A phenylalanine on one of the target's helices, with valines nearby, formed a greasy patch in the middle of the binding site. The target was a putative bacterial alcohol dehydrogenase, possibly a single domain of it, and the binder was a helical miniprotein of 66 residues. All structures and binding outcomes described here were computed, not measured.

Target sequence: MNNFNLHTPTRILFGKGAIAGLREQIPHDARVLITYGGGSVKKTGVLDQVLDALKGMDVLEFGGIEPNPAYETLMNAVKLVREQKVTFLLAVGGGSVLDGTKFIAAAANYPENIDPWHILQTGGKEIKSAIPMGCVLTLPATGSESNAGAVISRKTTGDKQAFHSAHVQPVFAVLDPVYTYTLPPRQVANGVVDAFVHTVEQYVTKRLMPKFRTVSQKAFC

Starting binder sequence: SEELMDEAFFTLVEVFNLAFEKGDQRAISDLAAQNLAYYYALNNDAPDEALRQIISNLRRILRRLQ

The binder's first helix lay along target Phe196 and Tyr203, while its second ran from target Tyr181 past Phe14 toward Gln202. Each variant was compared with the parent sequence, the best design up to that point.

The first variant combined V13I, D30M, A32I and A33E, and was far less likely to bind, by the model. No reliable pose emerged. Binder Asp30 had hydrogen-bonded to target Tyr181, which methionine could hardly replicate, and Glu33 may have placed a charge against nonpolar target Phe14 and Leu175.

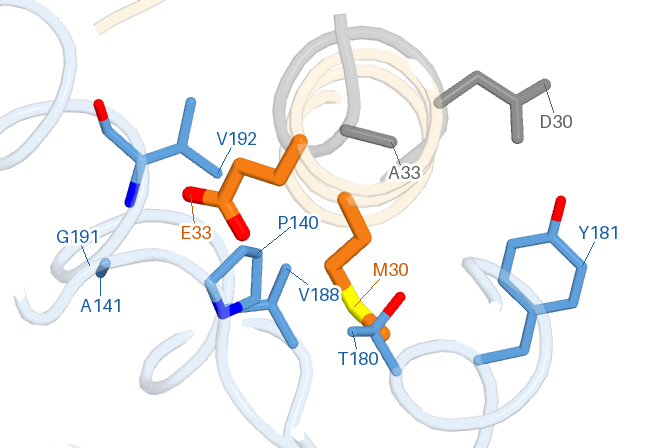
D30M and A33E laid onto the parent's pose near target Pro140, Thr180 and Tyr181, with old side chains gray, new ones orange and target residues blue. These views use one predicted model apiece and draw its polar contacts as dashes; the discussion ignores those that don't recur across predictions.

With F9Y, D30Y, Y38T and L42Y, predicted affinity decreased sharply, and the binder could not be placed with confidence. Binder Phe9 had rested on target Val200 and Tyr203, where an added hydroxyl might lack a partner. Threonine at binder position 38 also offered less surface to target Thr199.

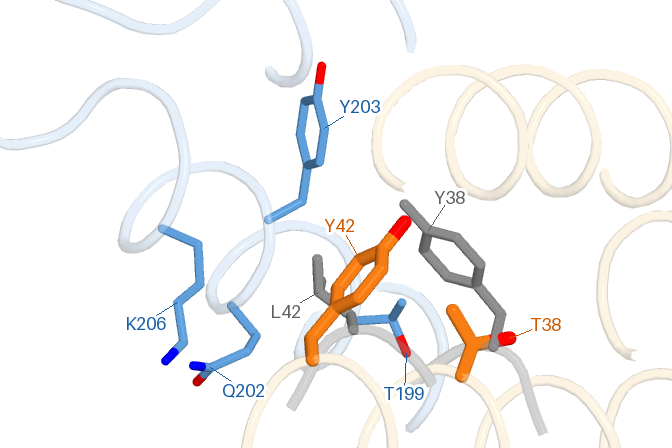
L42Y and Y38T beside target Thr199, Gln202, Tyr203 and Lys206.

F16I, N35H and N57Y were predicted to destabilize the complex severely, leaving its geometry uncertain. In the parent, binder Phe16 covered target Val193 and Phe196, and binder Asn35 hydrogen-bonded to target Thr199 and the backbone of Ala195. A histidine ring may not have fitted that polar arrangement.

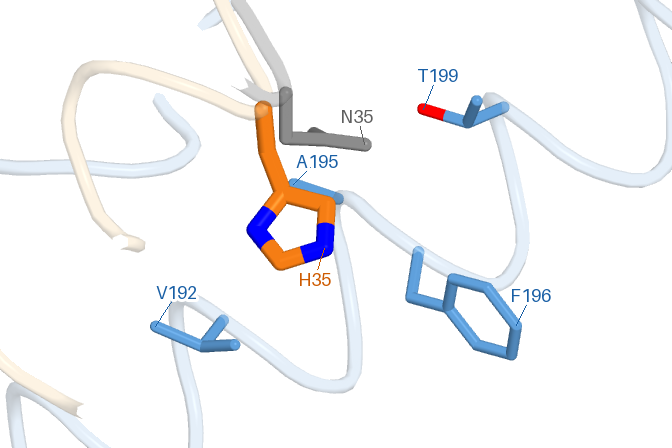
N35H near target Ala195, Phe196 and Thr199.

Next came L12H, F16M and L42F, which greatly decreased predicted affinity. Binder His12 and Met16 still met target Phe196, and binder Phe42 lay on target Tyr203, but the hydrogen bonds of binder Asn35 disappeared. Their loss and the contacts gained elsewhere suggested that the second helix had shifted.

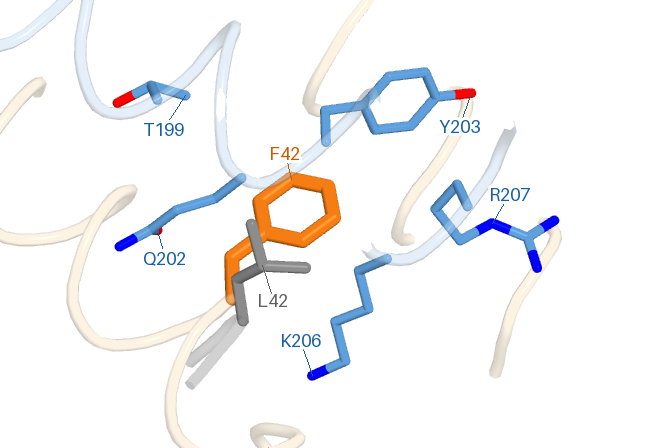
L42F with target Gln202, Tyr203 and Lys206.

The variant carrying V13M, I28Q, A37L and Y40F was about as likely to bind as its parent, by the model, and was not kept. Binder Leu37 reached target Phe4, Ile12, Phe14 and Leu175, and binder Phe40 stayed on target Ile12. Binder Gln28, however, only grazed target Val192, on which isoleucine had rested. Nonpolar gains and losses may have canceled.

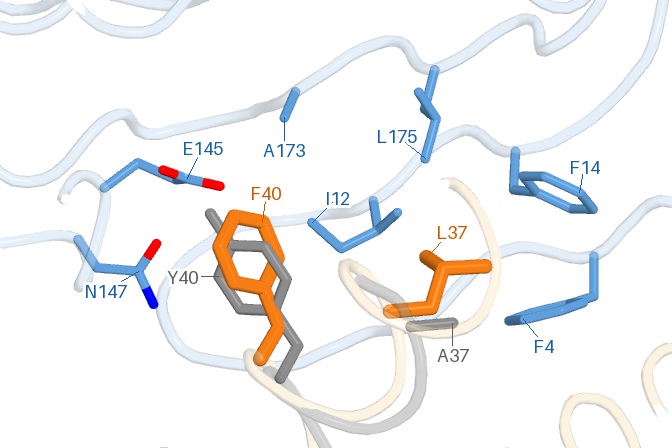
Y40F and A37L among target Phe4, Ile12, Phe14, Glu145 and Leu175.

Combining F9Y, D30N, L36D and Y40F made binding much less likely in the model, with no dependable pose. Y40F had been tolerated in the previous combination, so suspicion fell elsewhere. Binder Leu36 had touched target Leu175 and Glu145, and aspartate there would face both a hydrocarbon and a like charge.

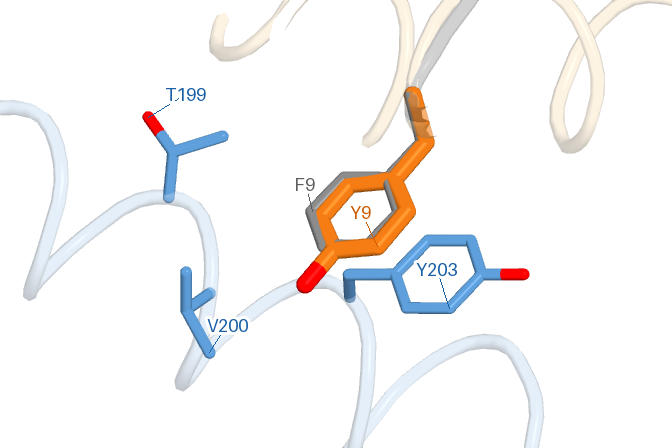
F9Y superimposed on the parent's pose, beside target Thr199, Val200 and Tyr203.

For F16H, A37R, Y40T and N44K, predicted affinity decreased steeply and the placement was unresolved. Histidine at binder position 16 brought polar nitrogens to the patch around target Phe196. Threonine at binder position 40 may have been too short to cover target Ile12 as tyrosine had.

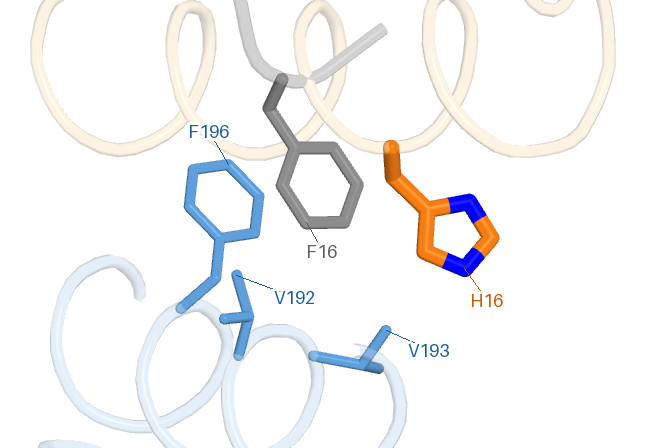
F16H overlaid on the parent's pose, with target Val192, Val193 and Phe196.

The substitutions D6M, V13W and Y40S were predicted to destabilize the complex strongly, and gave no trustworthy structure. Binder Asp6 had formed a hydrogen bond to target Tyr203 and a salt bridge to target Arg207, and methionine could replace neither. Tryptophan at binder position 13 may also have crowded target Phe196.

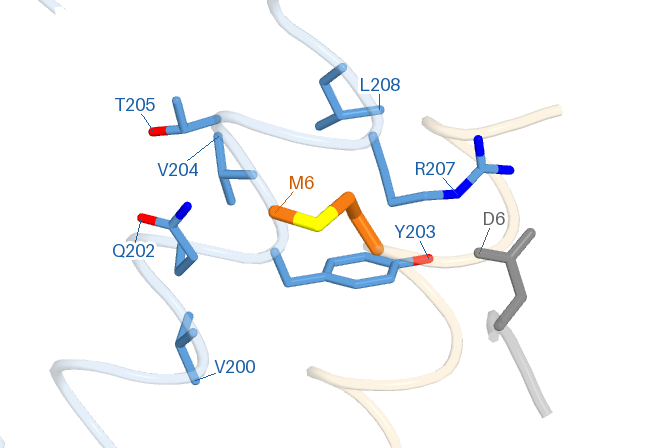
D6M set onto the parent's pose near target Tyr203 and Arg207.

E2D, F20M and R26K decreased predicted affinity. Binder Asp2 preserved the salt bridge to target Arg207, and binder Lys26 remained on target Tyr181. Binder Met20 kept target Val192 and Val193 but lost Ala189, so thinner coverage was a plausible cause, although binder Asn44 also left target Pro9.

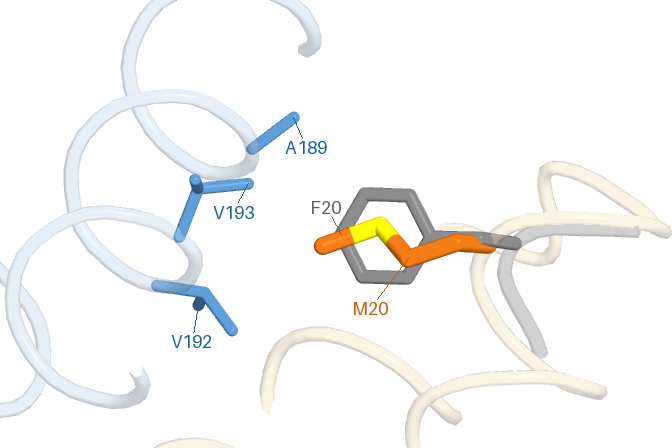
F20M against target Ala189, Val192 and Val193.

A variant with D6F, S29Q and D30A was less likely to bind, by the model. Binder Gln29 gained a hydrogen bond to the backbone of target Thr180. However, binder Phe6 merely brushed target Tyr203, and binder Ala30 could not bond to target Tyr181. Losing both aspartates' polar interactions probably outweighed the gains.

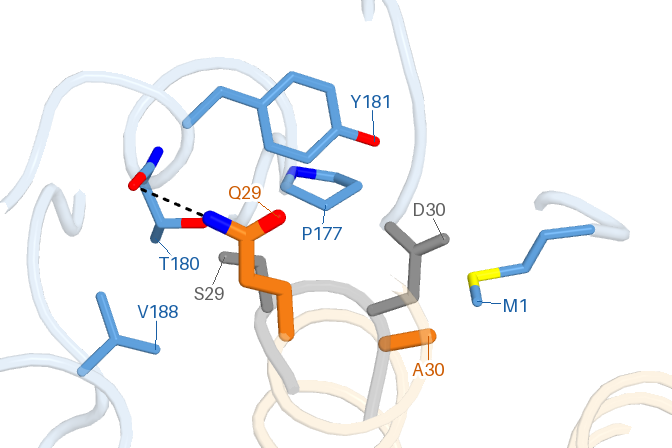
S29Q and D30A near target Met1, Thr180 and Tyr181.

Q25E, Q34I and Y39M increased predicted affinity, and this variant became the parent sequence. Binder Glu25 stayed on target Pro185, while binder Ile34 gave target Phe14 a fully nonpolar partner. Binder Met39 only skimmed target Thr199, where tyrosine had also reached His198 and Gln202. Removing that ring may have let the helix settle, since binder Ile28 now met target Ala189 and binder Ala33 met target Pro177.

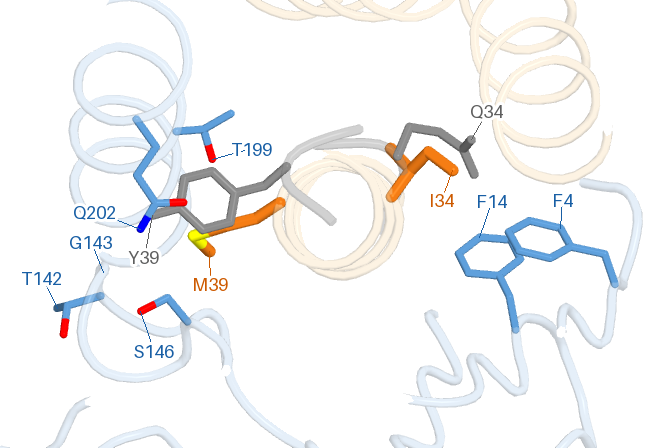
Y39M and Q34I with target Phe14, Thr199 and Gln202.

On this parent, D6A, F9W, F16Y and L42Y made binding far less likely in the model, and no convincing pose remained. The binder lost Asp6's salt bridges to target Arg207 and Lys211. Larger side chains at binder positions 9, 16 and 42 may also have overfilled the contacts along target Phe196 and Tyr203.

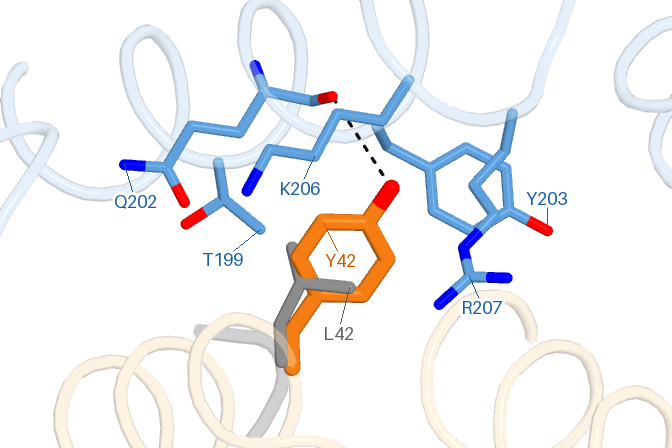
L42Y near target Gln202, Tyr203, Lys206 and Arg207.

A33M, Y40L, L42K and S56D were predicted to stabilize the complex, and all were carried forward into a new parent. Binder Met33 left target Phe14 and extended across Thr138, Leu175, Asp176 and Pro177. Binder Leu40 kept target Thr10 and Ile12, and exchanged Asn147 and Ala173 for Glu145, Ser146 and Leu175. Binder Asn43 and Asn44 gained hydrogen bonds to target Ser146 and the Thr10 backbone, respectively. These changes may have compensated for binder Lys42, which gave up leucine's packing and approached the like charge of target Lys206. Binder Asp56 made no lasting contact.

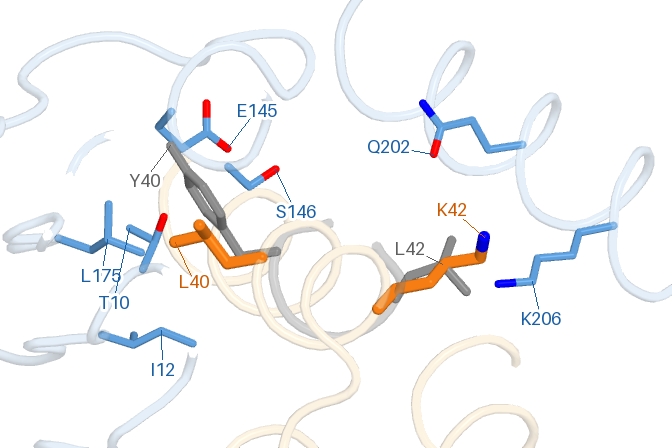
Y40L and L42K with target Thr10, Ile12, Glu145, Leu175 and Lys206.

Predicted affinity decreased greatly with F9W, L12W and A37M, and the model found no secure placement. Binder Phe9 had fitted against target Thr199, Val200 and Tyr203, and binder Leu12 against target Phe196. Two tryptophans one helical turn apart were probably too bulky.

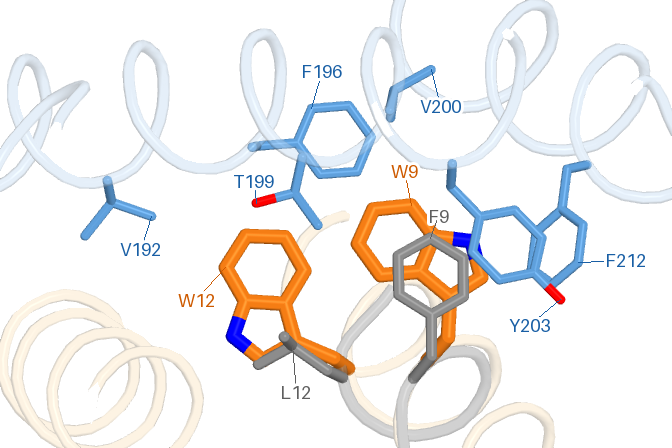
F9W and L12W beside target Phe196, Thr199, Val200 and Tyr203.

F10L, R26E, N43E and E49R were predicted to destabilize the complex. Binder Leu10 no longer held target Tyr203, binder Arg49 lost target Leu6, and binder Glu26 scarcely reached target Tyr181. Binder Glu43 touched target Ser146 without asparagine's hydrogen bond. Several small losses probably added up.

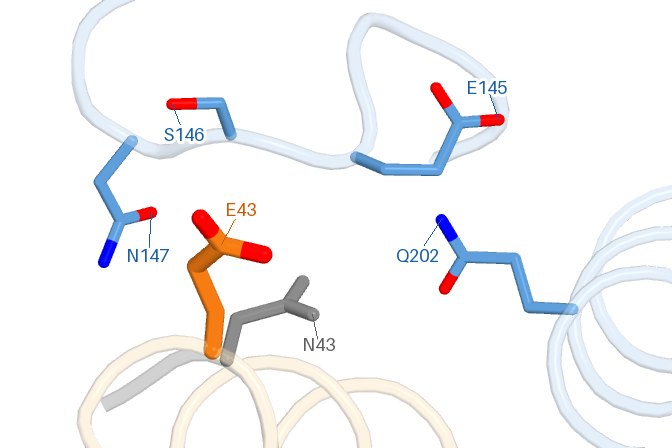
N43E near target Glu145, Ser146 and Asn147.

The best design therefore carried Q25E, A33M, Q34I, Y39M, Y40L, L42K and S56D. It was more likely to bind than the starting design, by the model, and its interface was predicted with confidence.

Final binder sequence: SEELMDEAFFTLVEVFNLAFEKGDERAISDLAMINLAYMLAKNNDAPDEALRQIIDNLRRILRRLQ

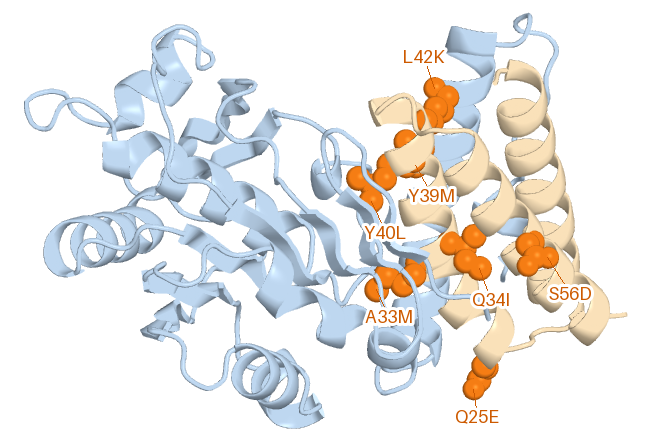
The final complex, with the target pale blue, the binder pale orange and side chains that differ from the start as orange spheres.

Because substitutions always came in groups, the preferences of single positions remained inferences. The predictions favored phenylalanines at binder positions 9, 10, 16 and 20, supported by Leu12 and Val13, along the target surface from Ala189 through Phe196 to Tyr203. On the second helix they favored aliphatic side chains, with binder Met33, Ile34, Leu36 and Leu40 covering target Ile12, Phe14 and Leu175, and methionine in place of tyrosine at binder position 39.

The favored polar anchors were binder Asp6 to target Tyr203 and Arg207, binder Asp30 to target Tyr181, binder Asn35 to target Thr199, and binder Asn43 to target Ser146. The predictions argued against removing these anchors, placing tryptophan at binder positions 9, 12 or 13, introducing acids at 33 or 36, shrinking 40 to a small polar residue, or putting an aromatic ring at 42.